User: Which surface of this bacterial phage protein does my 70-residue minibinder cover?

Target: MHNNNEFNKKLKDFIGSDKRMALVKGYVNEYKLTTVLRALNNSDYTKGTIHTRSIGNLKQIVDNRIIPKNITQNTIFKLSNLTLEVNLYERNTIYHGDFAIYYPVESALIIETDTPRLINHINNNPVQKIFIITTNDWSFNTLELEKIVDETIIYDLKQEDPKQYEILYKNKHGKLPY

Starting binder: ISDEEVFELMAKAVAKVVKQGEDWKTVFRRFLDEVKRKSGGKRLGSYTESQLRKLFIIQARQVNPDFEPN

Here is the predicted structure of the unmutated complex.
């Protein structure tokens, strides 16, 4: 049985705290993003930007009910109580709204010359809450992001869904970073 | 060719592999050829072929976690 009370509680506590920047990790792809968005929707924050490297890539990862099929750079859309836009962080340094989400981030982490561009954009972002969200954690190293955030929040798949963790563990031949 | 254009071409190529079931090595080769063509035949944007291969695999796994390159 899936139990995610601890992950949701950590997100709620972070949003309610004076901490500004969180790294959100875990062995689930879209669920981390949707849960962060749900937590923000239940908060006093209403306007945010999703920063990404490629709109085409983002739309392939995320369900069309969350990220509309026809969005472009800086198109405003609604998701429940949230007003959102998507920005290409390598193209624009525009910082709108109450919060920011950087998702996905992995492609900037494996290319040494790309990592500083991502980190600089994040560090210069003055919004009240910043979420840096991974898609998967077995393909890359998050150390550079861990250094800049106030908190790392992990969806613990082994604890929350042991059956799915076992399937993943077998598929990766026991080679998981945590 | 801009890095933005490279990543948009990559997203289209990844979709052919992970959503349409095309052979990834064939698709990746066509992607490289398209990047070279749009760069005047000599460059792969800001990246090496090895870097683009790594990025392609990561993006494919972002869309389909079960993707195996070999």
């Amino acid at each position: 049985m899936h139990n995610n009370n601890e992950f949701n509680k950590k997100l709620k506590d972070f949003i309610g705290s004076d901490k500004r920047m969180a790294l959100v990790k875990g062995y689930v792809n879209e669920y981390k993003l949707t849960t962060v968005l749900r937590a923000l929707n239940n908060s006093d924050y209403t306007k945010g930007t999703i920063h990404t490297r490629s709109i085409g890539n983002l739309k392939q990862i995320v369900d069309n009910r969350i990220i509309p099929k026809n969005i472009t750079q800086n198109t405003i859309f609604k998701l429940s109580n949230l007003t959102l836009e998507v920005n290409l962080y390598e193209r624009n340094t525009i910082y709108h709204g109450d919060f920011a989400i950087y998702y996905p981030v992995e492609s900037a982490l494996i290319i040494e010359t790309d990592t500083p561009r991502l980190i600089n954009h994040i560090n210069n972002n003055p919004v009240q809450k910043i979420f840096i969200i991974t898609t998967n954690d077995w393909s890359f190293n998050t150390l550079e992001l861990e250094k800049i955030v106030d908190e790392t929040i992990i969806y613990d798949l082994k604890q929350e869904d042991p059956k799915q963790y076992e399937i993943l563990y077998k598929n990766k031949h026991g080679k998981l970073p945590y | 060719i801009s890095d933005e254009e490279v990543f948009e071409l990559m997203a289209k190529a990844v979709a052919k592999v992970v959503k349409q079931g095309e052979d990834w090595k064939t698709v990746f080769r066509r992607f490289l050829d398209e990047v070279k063509r749009k760069s005047g035949g000599k460059r792969l944007g800001s990246y090496t072929e090895s870097q683009l291969r790594k990025l392609f695999i990561i993006q494919a796994r972002q869309v389909n976690p079960d993707f195996e390159p070999n």

Expert: Its first and third helices and nearby loops cover a patch of target helices and loops, mainly R53 to I61 and P104 to D114. All structures and binding outcomes here are computed, not measured. Each variant is compared with the parent, the best design so far.

User: Might the E8L variant be expected to bind more poorly?

Expert: Yes, poorer binding is expected. In the binder's first helix, E8 hydrogen-bonds to target S54 and the backbone of I55 and G56. Leucine's side chain cannot make those bonds and finds no lasting contact.

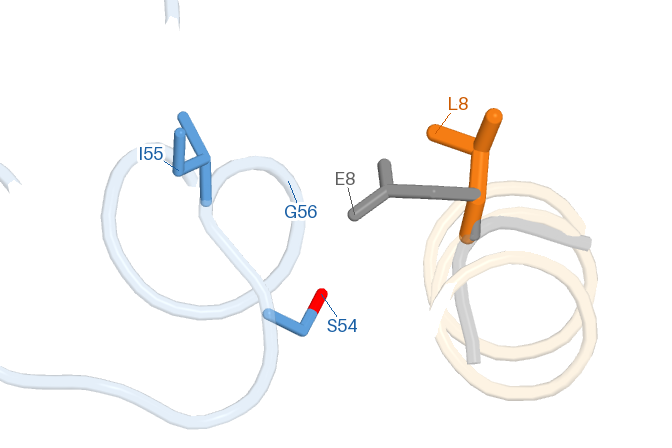
E8L beside target S54, I55 and G56, with the old side chain gray, the new one orange and target residues blue. The close-ups each come from a single predicted structure, whose polar contacts are dashed; a bond that most other predictions lack is treated as absent in the text.

User: Describe the change in predicted affinity from E68D.

Expert: Predicted affinity falls. This loop glutamate only grazes target K172, and the shorter aspartate has no steady partner. So faint a contact explains little.

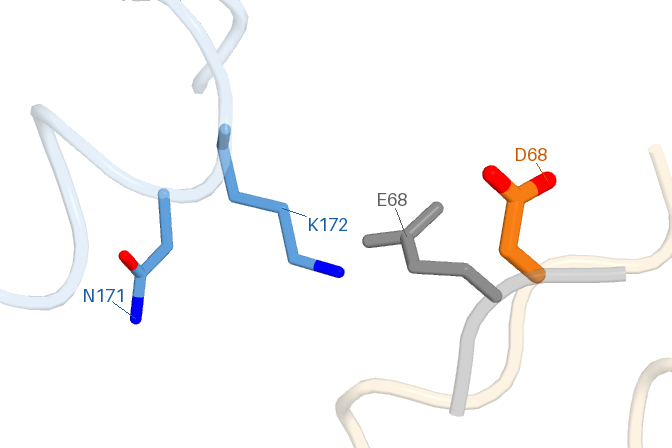
E68D near target N171 and K172.

User: Before I order I58V, does it hurt binding?

Expert: No, it is predicted to help. In the third helix, isoleucine rests against target I110 alone, while valine meets E106, S107, I110 and F140. The smaller hydrophobic group may seat more closely. I58V joins the parent.

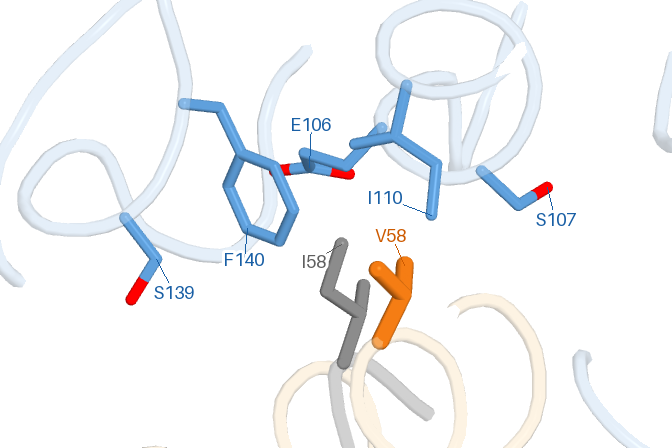
I58V among target E106, S107, I110 and F140.

User: What is your best estimate: does V58S strengthen, weaken or preserve binding?

Expert: Weakens it greatly, by this estimate. The binder can no longer be placed reliably, so serine's contacts are unknown. Target I110 and F140 probably need a nonpolar partner.

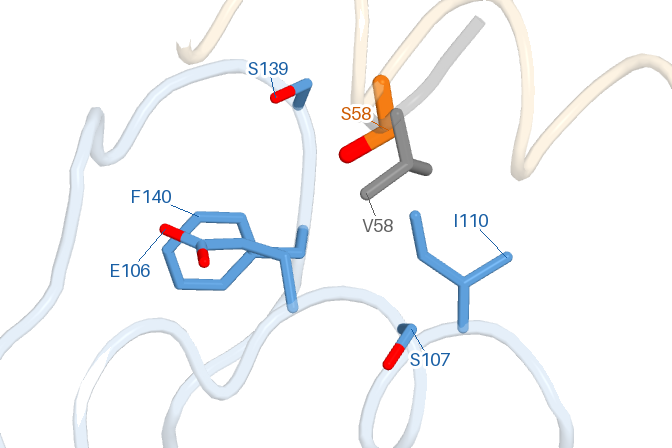
V58S among target E106, S107, I110 and F140.

User: Might Q62N bind more poorly?

Expert: No, it is predicted to bind better. This third-helix residue gives up target E106 and S107, keeps N29, N57, I61 and P104, and adds a hydrogen bond to T135, which the shorter amide may suit. The swap carries forward.

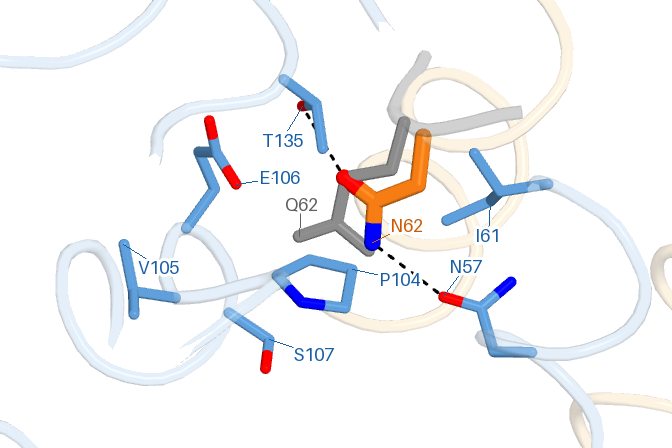
Q62N with target N57, I61, P104, E106 and T135.

User: How does predicted affinity change with E4V?

Expert: It holds steady, and the parent keeps E4. Valine still touches target R91 but loses the salt bridge to it and the packing against L88, suggesting that these first-helix contacts add little.

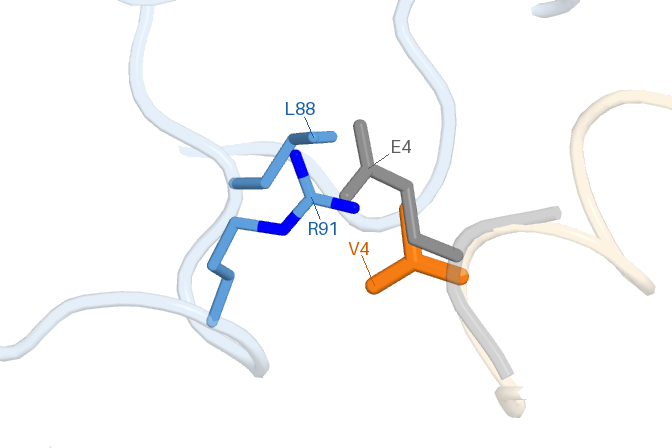
E4V beside target L88 and R91.

User: Before R61Y goes on the order sheet, does it hurt?

Expert: Yes, predicted binding suffers. The third-helix arginine skims target N136 and S139, while tyrosine skims W138 and K172. Binder K19 also stops packing against target Q60, but the cause remains unclear.

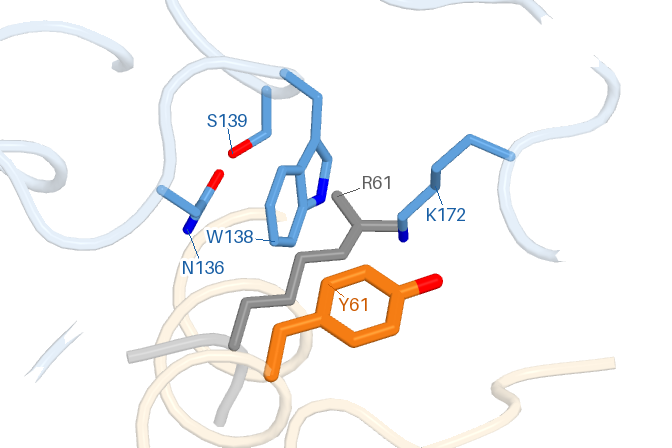
R61Y near target N136, W138, S139 and K172.

User: Would you estimate that V14L strengthens, weakens or preserves binding?

Expert: Weakens it sharply, by this estimate. The first-helix valine brushes target Q60, and leucine brushes N57 too, while binder K19 loses its hydrogen bond to the Q60 backbone. Extra bulk may disturb how the helix sits.

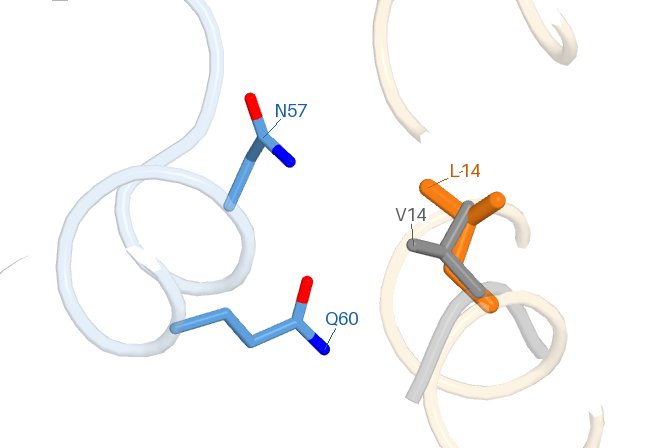
V14L near target N57 and Q60.

User: Should I expect poorer binding from E4Q?

Expert: No, similar binding is expected, so the parent stands. Glutamine keeps the packing against target L88 and R91 and replaces the salt bridge with a hydrogen bond. As with valine, the charge seems dispensable.

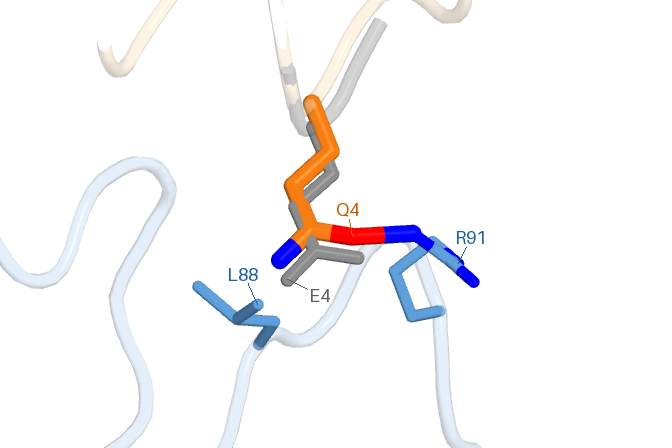
E4Q beside target L88 and R91.

User: Describe what A11N does to predicted affinity.

Expert: It falls. The first-helix alanine lies against target G56 and N57. Asparagine adds hydrogen bonds to target N57 and the R53 backbone, but binder E8 loses its bonds to S54, I55 and G56. The larger residue probably displaces a more valuable interaction.

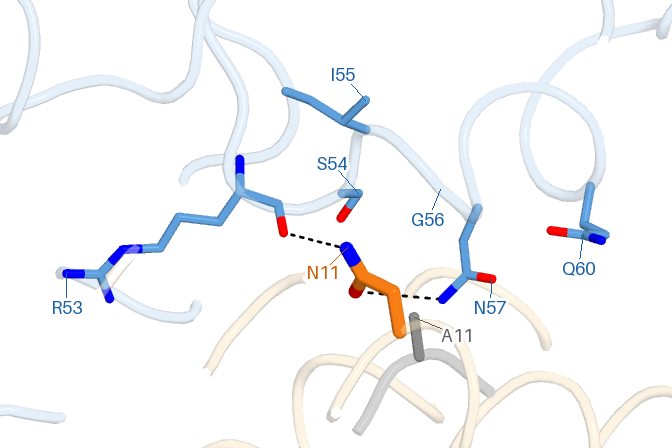
A11N with target R53, S54, G56, N57 and Q60.

User: Before I order R61L, will binding suffer?

Expert: No, it is predicted to be essentially neutral, and R61 stays. Leucine keeps the faint touch on target N136 and drops S139. Arginine thus seems unnecessary here, although tyrosine is poorly tolerated.

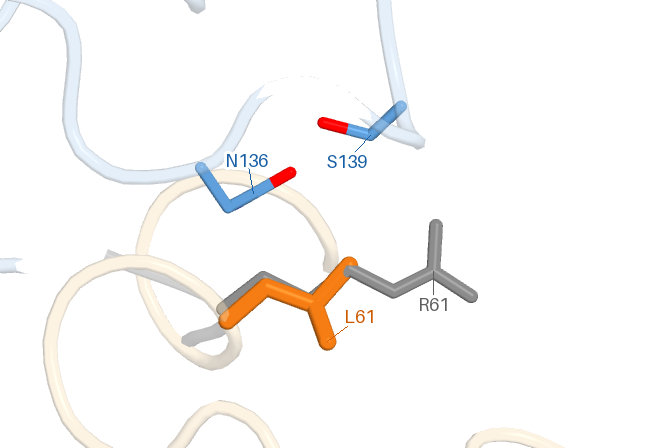
R61L near target N136 and S139.

User: Could you estimate whether F7H strengthens, weakens or preserves binding?

Expert: Preserves it, by this estimate, leaving the parent unchanged. Either ring reaches from the first helix to lie against target R53. Histidine adds a hydrogen bond there, perhaps offset by the one binder Y47 loses to target D114.

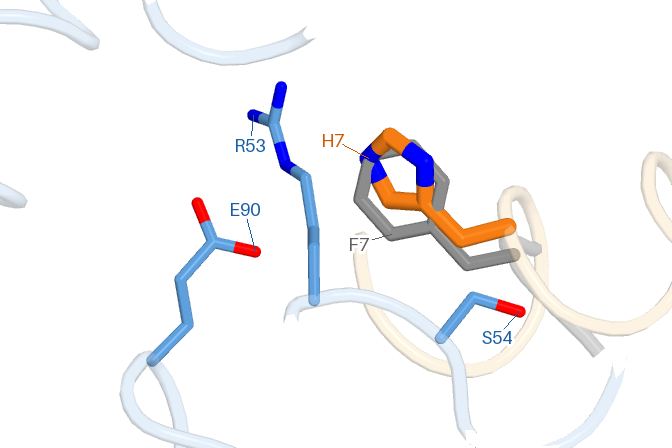
F7H with target R53, S54 and E90.

User: Might the E8M variant bind less well?

Expert: Yes, far poorer binding is expected. Methionine touches target I55 but forfeits glutamate's hydrogen bonds, and binder A11 and K19 lose theirs to target Q60. Together with E8L, this suggests that hydrophobic contact cannot replace a hydrogen-bond acceptor here.

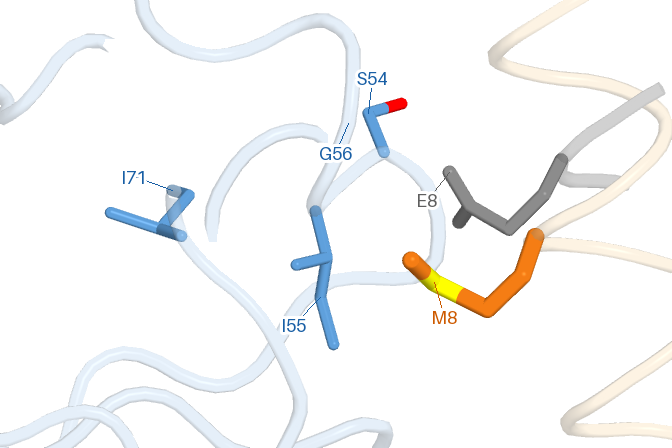
E8M with target S54, I55, G56 and I71.

User: What happens to predicted affinity with Y47M?

Expert: It falls steeply. This loop tyrosine hydrogen-bonds to target R53 and D114 and leans on the latter, whereas methionine merely grazes R53. Both ring and hydroxyl may matter, and binder E8 also loses its bond to target S54.

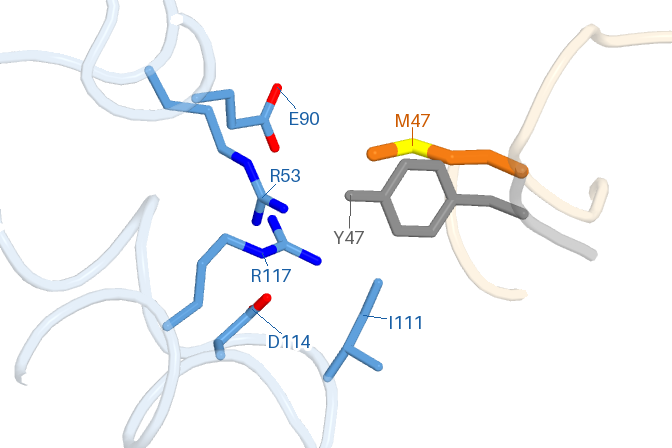
Y47M with target R53, I111 and D114.

User: Before I add F7D to the order, does it hurt?

Expert: Yes, predicted binding suffers badly. Aspartate stays against target R53 and even forms a salt bridge, but binder V58 loses target F140. The bond from binder Y47 to target D114 goes too, though F7H tolerates that. A ring appears to matter more than a complementary charge.

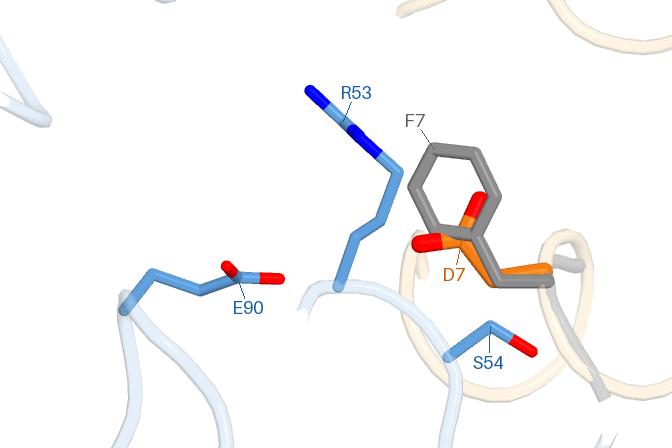
F7D with target R53, S54 and E90.

User: By your estimate, does Q59F strengthen, weaken or preserve binding?

Expert: Strengthens it, by this estimate. The third-helix glutamine contacts only target N57. Phenylalanine retains that packing and backbone hydrogen bond and also covers R53, S54 and S107, so its broad ring probably fills the space better. Binder D66 gains a salt bridge to target K172. This variant becomes the parent.

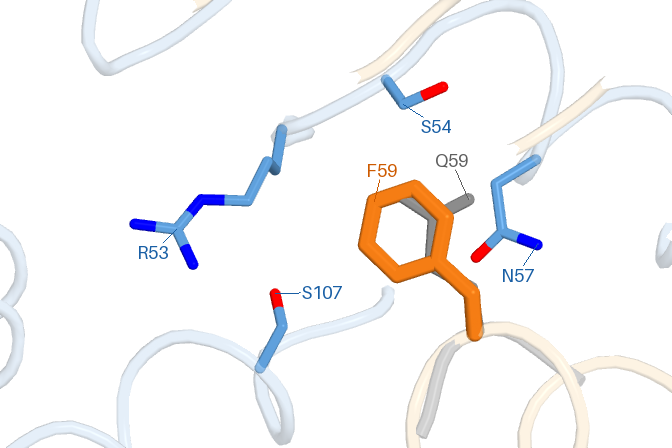
Q59F among target R53, S54, N57 and S107.

User: Which design is best overall, and what does this target want?

Expert: The best is I58V/Q59F/Q62N, predicted to bind far better than the start, with a confidently modelled interface.

Its sequence: ISDEEVFELMAKAVAKVVKQGEDWKTVFRRFLDEVKRKSGGKRLGSYTESQLRKLFIVFARNVNPDFEPN

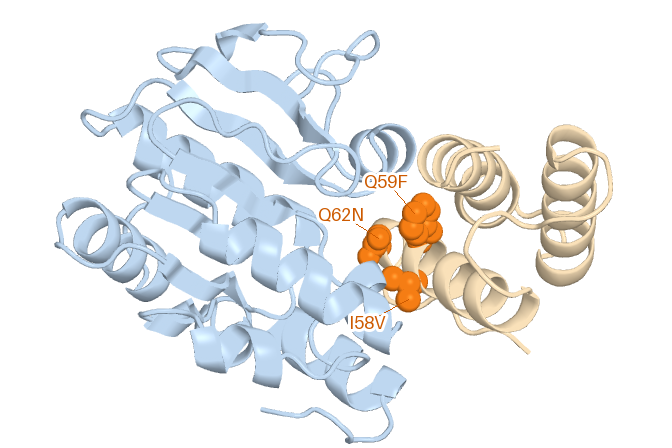
The whole final complex, with the target pale blue, the binder pale orange and the I58V/Q59F/Q62N side chains as orange spheres.

On the binder's third helix, the predictions favor a compact hydrophobic residue at 58 against target I110 and F140, an aromatic ring at 59, and a short amide at 62 bonding to target N57 and T135. Elsewhere they favor glutamate at 8 for target S54 to G56, a ring at 7 against target R53, and tyrosine at 47 bridging target R53 and D114.

Binder position 4 is tolerant, and 61 accepts leucine but not tyrosine. The predictions argue against hydrophobic swaps at 8, larger residues at 11 or 14, methionine at 47, serine at 58, and aspartate at 7 or 68.